Sequence changes in an antibody Fv designed against an HPt domain-containing protein

The target was an HPt domain-containing protein from Bdellovibrionales.

Target sequence: MSLDDLLKQLQKEYLEEIPSRIEGIQSHVDAKNMDALKEDFHKMKGTGKTYGIPEITELGEKMESLFLACPAQGLSRVNEALAILSRIHDSRTQGQAYMIHEDSRFMEIQKAS

Starting Fv, numbered sequentially along each chain: VH: EVQLQQSGAELVKPGASVKLSCTASGFTFTTYFMHWVKQRPEQGLEWIGRIDPAPGITKYDPKFQGKATITADTSSNSAYLQLSSLTSEDTAVYYCSRELSYNKLGYWGQGTLVTVSA VL: DIQMTQSPSSLSASLGGKVTITCKASQDISKILAWYQHKPGKGPRLLIHYASRLVPGIPSRFSGSGSGRDYSFSISNLEPEDIATYYCLQYRSGVTFGGGTKLEIK

Backbone model:
């Protein structure tokens, strides 16, 4: 197995876990657990780029910043963040990067952060 | 409160096209994906596809590629399902649904009956 | 593409009884599965998500369990309003409904 093949396989496995991560985030939303939500996005920030998905790192960074600054504002944006994460998952599963900076939801998250 | 109001029943001829609507209220329309589901009595529920209303990007079940076209209009908070080249197999109730998150269908419209009859 | 095999296709049970419905996925879906109730003239109603999490407001006599490819849904203390068709739905990759189970109360 080439290094390229190994990296693609690791990215594929990372992408396959995204539905479970979304369920985990939604569980924390339902519980209004702001610390867990911040940690969820911190983990996205720390892992996205490593697995070749820098748009996940960008989303995680901005959402973590919202929760650090104002947890209520973070909570009000989580569903938009989950929609963006779903788009990233769809695009990357098809081998394409998601153009996150063209997403109006991400632009609003950046303005709030 | 979340509401999905679907357009009225349709009686259409084979070979024609029909466009069904689903108007949303009680939430920010661009935050959630909208889905369409087909229900025939003997066939149960079948997922047709979905749209992300923000960019207008769609995904379809392979069975409905070329049959169904899903669109959205953010100015009217509405999603649409167009069915082309209608046959008797297209006679069904069609539901729109708003996801809670990632393909988890949480809210449903009342359904629209489409009857394809010569 | 993930296929869902739901069984049985129909069943009949007594008031106050218990029924169990199963769904088997063609591959691991990691509990990314929901159960719906569907009555004529209405849209489906979400009962359970993530295999076992009961939606708020749904009675606790509804339950779900499972992991991997194998999932179960049960209704205990059956009531007349439970007459419906029940569906599983996998939502890990695309969306696939099971074939449905028509429940009659005798």
């Amino acid at each position: 197995m080439s290094l390229d093949d190994l990296l693609k396989q690791l990215q594929k496995e990372y992408l396959e876990e995204i539905p479970s991560r979304i369920e985990g985030i939604q569980s924390h939303v339902d519980a209004k657990n702001m610390d867990a939500l911040k940690e969820d996005f911190h983990k996205m920030k720390g892992t996205g780029k490593t697995y070749g998905i820098p748009e996940i790192t960008e989303l995680g960074e901005k959402m973590e910043s919202l929760f650090l600054a104002c947890p209520a504002q973070g909570l009000s944006r989580v569903n938009e963040a989950l929609a963006i994460l779903s788009r990233i998952h769809d695009s990357r599963t098809q081998g394409q990067a998601y153009m996150i900076h063209e997403d109006s939801r991400f632009m609003e998250i950046q303005k709030a952060s | 409160e979340v509401q999905l109001q679907q357009s009225g029943a349709e009686l259409v001829k084979p070979g024609a096209s029909v466009k069904l609507s689903c108007t949303a209220s009680g939430f920010t329309f661009t935050t959630y994906f909208m889905h369409w589901v087909k229900q025939r009595p003997e066939q149960g529920l079948e997922w047709i596809g979905r749209i992300d209303p923000a960019p207008g990007i769609t995904k379809y079940d392979p069975k409905f590629q070329g049959k169904a076209t899903i669109t959205a209009d953010t100015s009217s908070n509405s999603a649409y399902l167009q069915l082309s080249s209608l046959t008797s197999e297209d006679t069904a109730v069609y539901y729109c649904s708003r996801e809670l998150s990632y393909n988890k269908l949480g809210y449903w419209g009342q359904g629209t009956l489409v009857t394809v009859s010569a | 593409d993930i296929q869902m095999t739901q069984s049985p296709s129909s069943l009949s049970a007594s008031l106050g009884g218990k029924v169990t419905i199963t769904c088997k996925a063609s591959q691991d879906i990691s509990k990314i599965l929901a159960w719906y109730q569907h009555k004529p003239g209405k849209g489906p109603r979400l009962l359970i998500h993530y295999a076992s999490r009961l939606v708020p407001g749904i009675p606790s006599r509804f339950s779900g369990s499972g992991s991997g490819r194998d999932y179960s849904f049960s209704i205990s203390n059956l009531e007349p309003e439970d007459i419906a068709t029940y569906y599983c739905l996998q939502y890990r990759s695309g969306v696939t409904f099971g074939g449905g189970t028509k429940l009659e109360i005798k």

All structures and effects on binding described here were computed, not measured.

Mutant 1. Heavy-chain S101V replaced a CDR-H3 serine that grazed target I22, Q26 and L82. Placed in the starting design, which served as the baseline, it shifted predicted binding unfavorably and was dropped. The valine packed against I22 and L82, and heavy-chain Y102 gained contact with target S86. Added packing does not explain the loss, though a branched side chain may have fitted this space poorly.

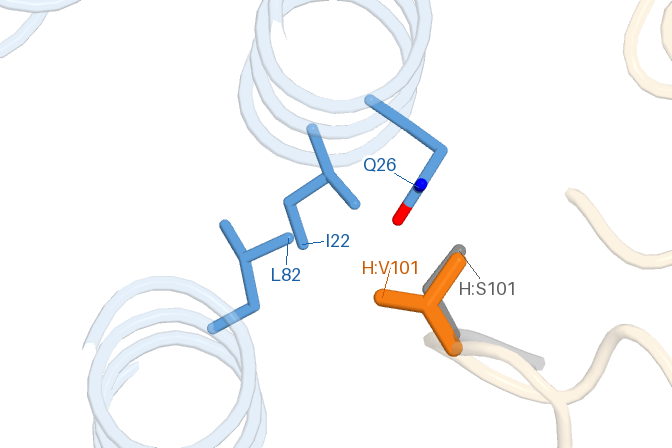
Heavy-chain S101V beside target I22, Q26 and L82, with the old side chain gray, the new one orange and target residues blue. Only one of the repeated predictions is pictured each time, with dashes for its possible hydrogen bonds; the text goes by what most predictions agree on, which may be fewer bonds.

Mutant 2. Heavy-chain Y102L changed a CDR-H3 tyrosine that lay against target P19, I22 and H89. Relative to the baseline, modelled binding deteriorated sharply, and the tyrosine stayed. Leucine touched target I22 and S86 but missed P19 and H89, while heavy-chain T31 lost target N79. A broad, flat ring probably spanned this patch better.

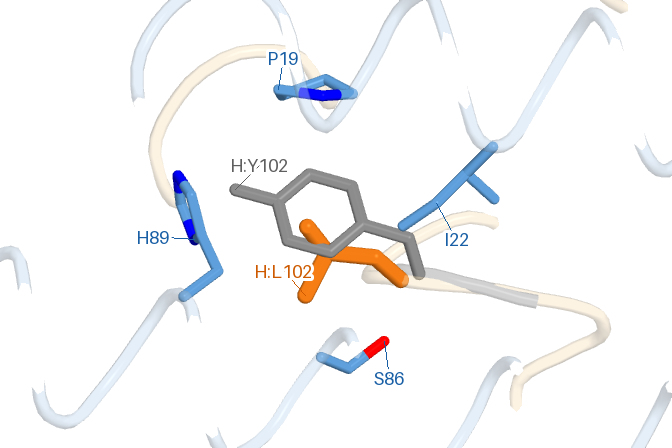
Heavy-chain Y102L with target P19, I22, S86 and H89.

Mutant 3. Light-chain Y91F removed the hydroxyl from a CDR-L3 tyrosine that rested on target E23 and hydrogen-bonded to it. The substitution reduced predicted affinity and was discarded. The ring still touched E23, but the hydrogen bond was gone. New packing by heavy-chain Y102 on target S86 and heavy-chain K104 on E23 apparently could not replace a bond to the carboxylate.

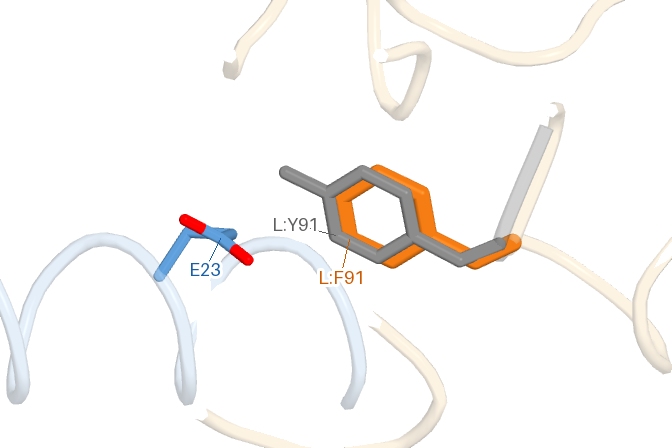
Light-chain Y91F with target E23.

Mutant 4. Heavy-chain L100Y enlarged a CDR-H3 leucine that only brushed target Q26. Once the change was made, computed recognition of the target deteriorated, so the leucine remained. Tyrosine packed against Q26 and hydrogen-bonded to target D30, while heavy-chain Y102 reached target S86 and light-chain R53 reached target S27. These added contacts left the decline unexplained.

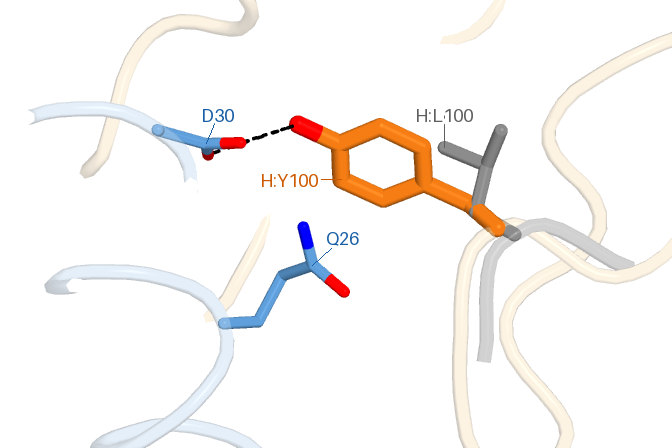
Heavy-chain L100Y with target Q26 and D30.

Mutant 5. Light-chain V55Q changed a CDR-L2 valine that had no consistent contact with the target. With glutamine there, the complex was predicted to be more stable, and this mutant became the baseline. The glutamine made no lasting contact either, so any benefit was presumably indirect, perhaps through the conformation of nearby loops.

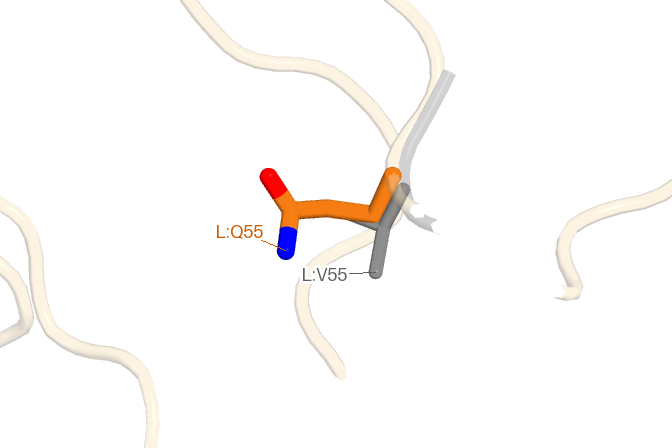
Light-chain V55Q, with no target residue near enough to be drawn.

Mutant 6. Heavy-chain F33Y and L100F were combined with light-chain Y91F. In the baseline, F33 of CDR-H1 lay against target A83, S86 and R87, L100 grazed target Q26 and N79, and Y91 touched and hydrogen-bonded to target E23. The set was expected to weaken binding greatly and was rejected. Y33 kept R87 and hydrogen-bonded to target D90, F100 found no stable partner, and F91 kept only its packing. Heavy-chain T31 and Y32 lost their packing against target N79, and heavy-chain I57 lost R87, although the T31 backbone bonded to target R105. The loss could not be apportioned, but Y91F had already been unfavorable alone.

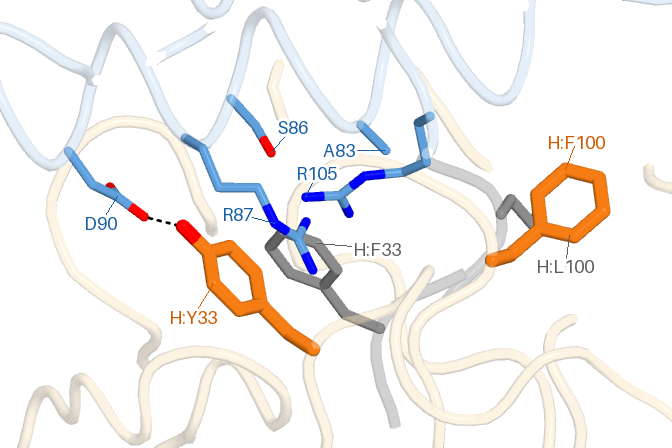
Heavy-chain F33Y and L100F with target A83, S86, R87, D90 and R105.

Mutant 7. Heavy-chain T31Y, P55E and I57L were made together. T31 of CDR-H1 had rested on target N79 and E80, while in CDR-H2, P55 had brushed target R105 and I57 had lain against target R87. In the baseline, these changes shifted predicted binding very unfavorably, and none was kept. Y31 packed against R105, its backbone hydrogen-bonding to R87 and R105, whereas E55 had no regular partner and L57 grazed target D90. Among other shifts, heavy-chain Y32 left N79 for target A83, which heavy-chain F33 lost. The Fv appeared to have settled into a poorer position, with no single change identifiable as the cause.

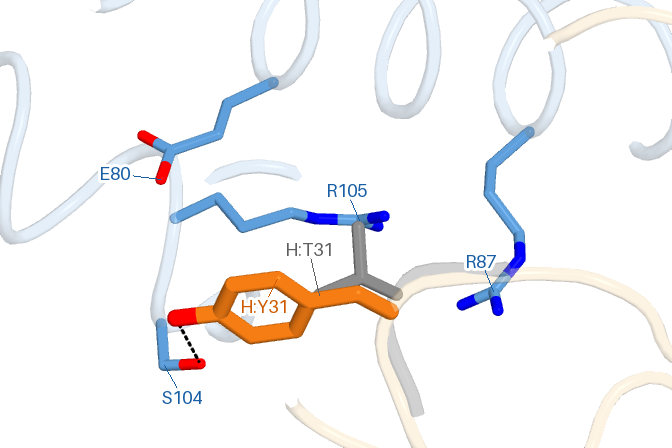
Heavy-chain T31Y, with the old binder laid onto the new pose, beside target E80, R87, S104 and R105.

Mutant 8. Heavy-chain T31V exchanged a hydroxyl for a methyl group in the residue touching target N79 and E80. Against the baseline, computed binding deteriorated, and the change was set aside. Valine, similar in shape, touched the same residues, suggesting that this amide and carboxylate preferred a polar neighbor.

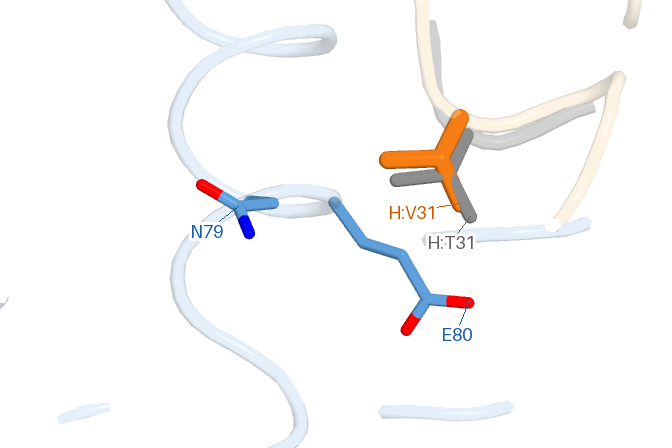
Heavy-chain T31V with target N79 and E80.

Mutant 9. Heavy-chain K59G removed a CDR-H2 side chain that formed a salt bridge with target D90. The substitution lowered predicted affinity and was not retained. Glycine had no persistent target contact. The lost charge pair was a plausible cause, though a more flexible backbone could also have contributed.

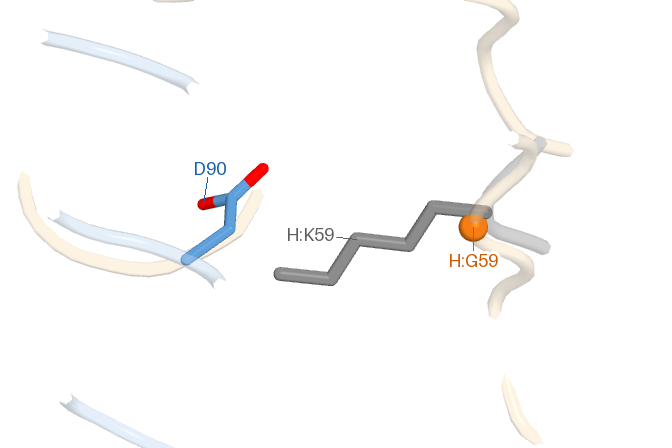
Heavy-chain K59G with target D90.

Mutant 10. Heavy-chain Y102F took the hydroxyl from the ring lying on target P19, I22 and H89. With this change, modelled recognition improved, and the mutant became the baseline. Phenylalanine kept those contacts and added target S86. Taken with the leucine result, this suggested that the patch favored an aromatic ring and had no use for its hydroxyl, which is costly to shield from water without a bonding partner.

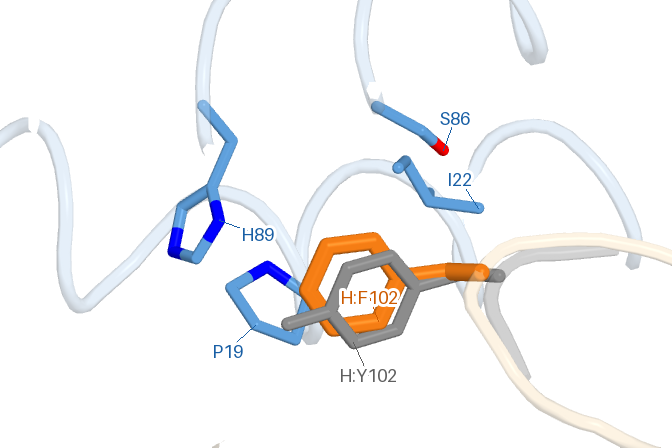
Heavy-chain Y102F with target P19, I22, S86 and H89.

Mutant 11. Heavy-chain D52Q replaced a CDR-H2 aspartate that lay against target R87 and formed salt bridges with R87 and R105. When the binder acquired it, the predicted complex was far less stable, so the aspartate stayed. Glutamine still touched R87 and hydrogen-bonded to target D90, but the salt bridges vanished. Heavy-chain T30 and T31 made backbone bonds to the arginines, while T31 left target N79 and E80 and heavy-chain Y32 lost its bond to N79. The negative charge had probably helped hold the heavy chain in register.

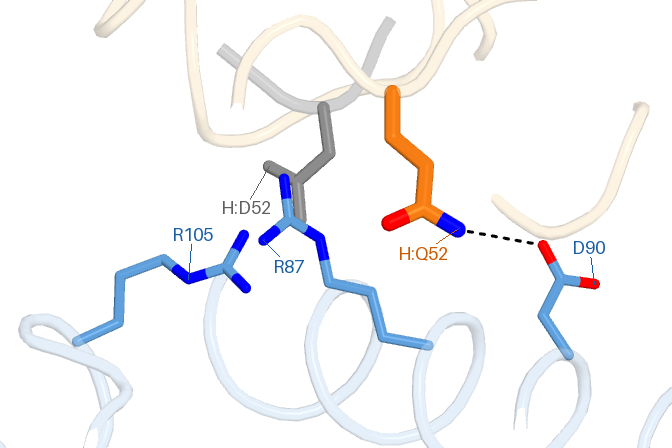
Heavy-chain D52Q with target R87, D90 and R105.

Mutant 12. Light-chain Y91M replaced the tyrosine that touched and hydrogen-bonded to target E23. It was expected to weaken binding severely and was dropped. No reliable arrangement of the complex emerged, so new contacts could not be assigned. Since phenylalanine had cost less in an earlier baseline, both ring and hydroxyl probably mattered.

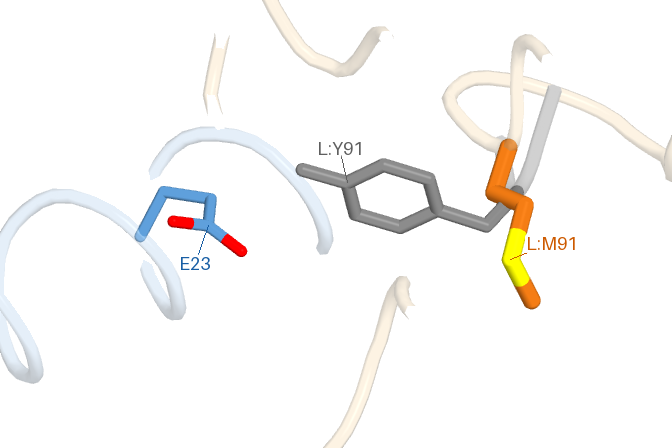
Light-chain Y91M with target E23.

Mutant 13. Heavy-chain D52T and F102S accompanied light-chain Y50F. D52 had paired with target R87 and R105, F102 had covered target P19, I22, S86 and H89, and Y50 of CDR-L2 had rested on target E23. Together they shifted predicted binding very unfavorably, and the baseline stood. The placement of the Fv was too uncertain to interpret. Losing both the charge and the heavy-chain ring was a likely cause, and the effect of Y50F remained unknown.

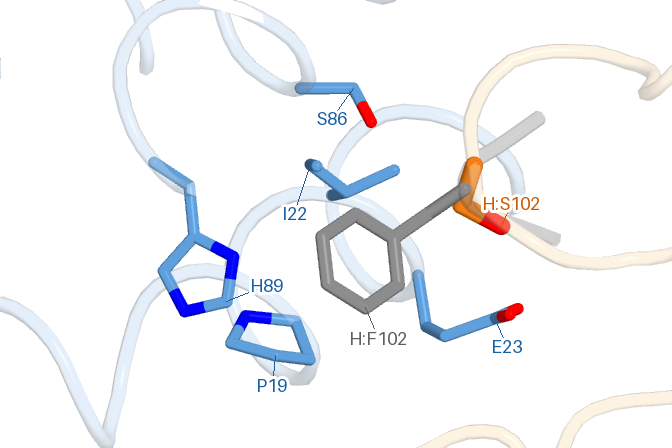
Heavy-chain F102S with target P19, I22, E23, S86 and H89.

Mutant 14. Heavy-chain T31S, P55G and S101A each introduced a smaller residue. T31 had touched target N79 and E80, P55 had no consistent contact in this baseline, and S101 had grazed target I22, Q26 and L82. Relative to the baseline, computed binding improved, and all three changes were carried forward. S31 only brushed target N79, E80 and A83, G55 had no regular partner, and A101 packed against L82. Target R105 gained a hydrogen bond with the heavy-chain T30 backbone and contact with heavy-chain A54, while heavy-chain K104 hydrogen-bonded to target Q26. Alanine may have fitted where valine was too bulky, and glycine may have let CDR-H2 adjust, but neither was tested alone.

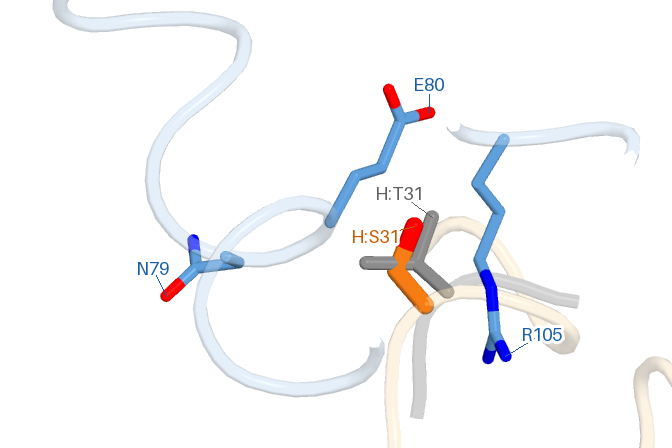
Heavy-chain T31S with target N79, E80 and R105.

Mutant 15. Heavy-chain S31T restored threonine where serine lightly touched target N79, E80 and A83. The substitution was about neutral for predicted affinity, and the baseline kept serine. Threonine again packed against N79 and E80. Either small hydroxyl-bearing residue seemed to serve, so the preceding gain probably came from P55G, S101A or both.

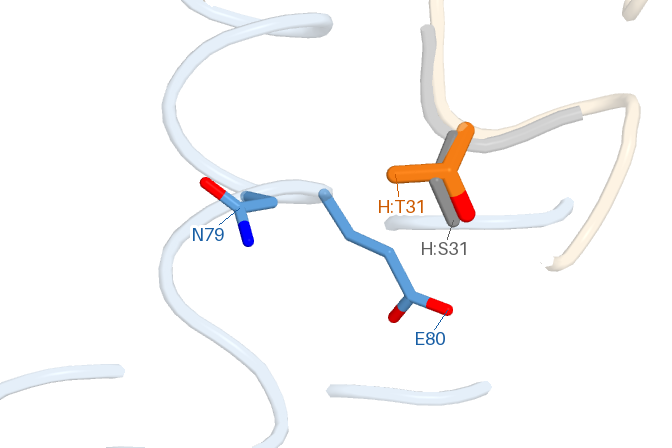
Heavy-chain S31T with target N79 and E80.

Mutant 16. Heavy-chain K59R changed the lysine paired with target D90. After the change, modelled recognition continued essentially unaltered, and lysine was retained. Arginine preserved the salt bridge and added a hydrogen bond to target Q94. A long, positive side chain apparently sufficed, with no evident reward for the extra bond.

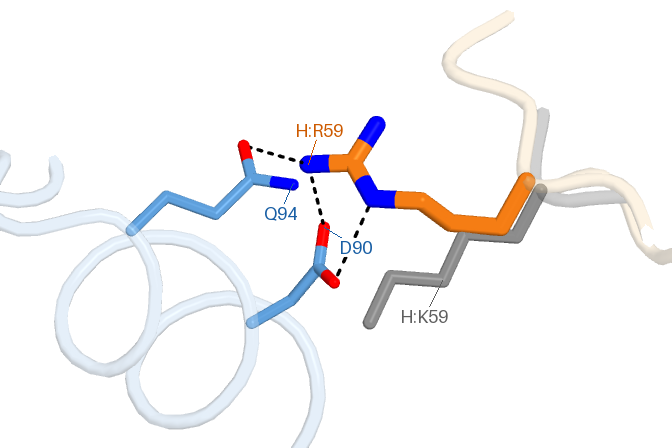
Heavy-chain K59R with target D90 and Q94.

Mutant 17. Heavy-chain F33Y, now alone, added a hydroxyl to the ring lying against target A83, S86 and R87. With tyrosine there, the computed complex was much less stable, and the change was rejected. Y33 touched S86 and hydrogen-bonded to target D90 and the R87 backbone, but no longer packed against A83 or R87. Accommodating the hydroxyl probably displaced the ring, which may also have contributed to the result of mutant 6.

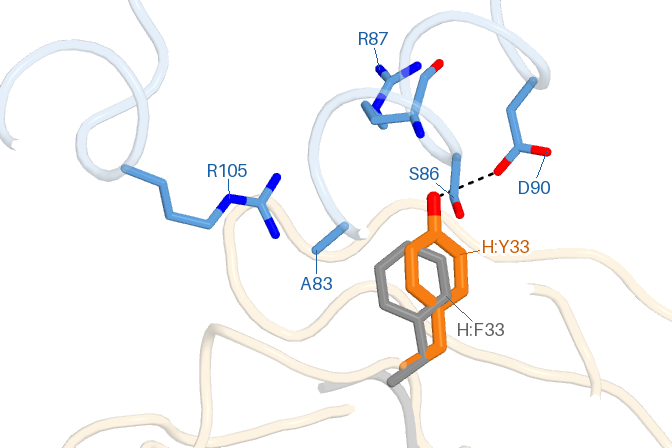
Heavy-chain F33Y with target A83, S86, R87, D90 and R105.

Mutant 18. Heavy-chain Y32S shortened a CDR-H1 residue that touched and hydrogen-bonded to target N79. It was expected to leave binding about as it was, and was not adopted. Serine made no lasting contact, heavy-chain K59 lost its salt bridge to target D90, and the heavy-chain L100 backbone bonded to target Q26. Either the lost contacts contributed little or the new bond offset them.

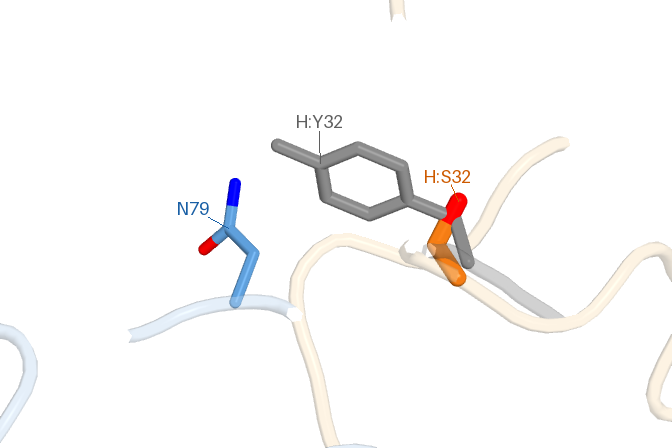
Heavy-chain Y32S with target N79.

The best design was mutant 14, which carried light-chain V55Q and heavy-chain T31S, P55G, S101A and Y102F. Its predicted binding was far better than that of the starting Fv, and its interface was modelled with confidence.

Final sequence: VH: EVQLQQSGAELVKPGASVKLSCTASGFTFTSYFMHWVKQRPEQGLEWIGRIDPAGGITKYDPKFQGKATITADTSSNSAYLQLSSLTSEDTAVYYCSRELAFNKLGYWGQGTLVTVSA VL: DIQMTQSPSSLSASLGGKVTITCKASQDISKILAWYQHKPGKGPRLLIHYASRLQPGIPSRFSGSGSGRDYSFSISNLEPEDIATYYCLQYRSGVTFGGGTKLEIK

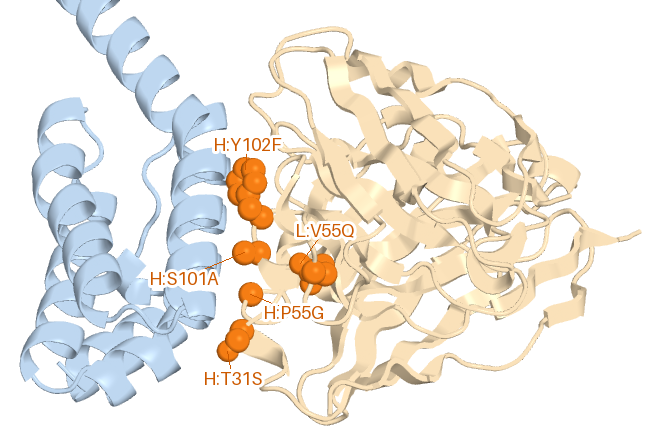
The whole final complex, with the target pale blue, the binder pale orange and side chains that differ from the start shown as orange spheres.

On this helical surface, the predictions favored a binder that combined well-seated aromatic rings with matched charges. Phenylalanine was preferred at heavy-chain 33, against target A83, S86 and R87, and at heavy-chain 102, across target P19, I22, S86 and H89. Aspartate at heavy-chain 52 suited target R87 and R105. Tyrosine at light-chain 91 offered both a ring and a hydrogen bond to target E23, which also paired with heavy-chain K104. Lysine or arginine at heavy-chain 59 joined heavy-chain R50 at target D90.

Around these positions, the predictions favored serine or threonine at heavy-chain 31, glutamine at light-chain 55, and the combination of heavy-chain G55 and A101, while heavy-chain 32 tolerated serine. They disfavored a hydroxyl on either phenylalanine, loss of the ring at heavy-chain 102 or light-chain 91, loss of charge at heavy-chain 52, glycine at heavy-chain 59, valine at heavy-chain 31, and added bulk at heavy-chain 100 or 101. Extra contacts alone were a poor guide, since several mutants gained hydrogen bonds yet were predicted to bind less well.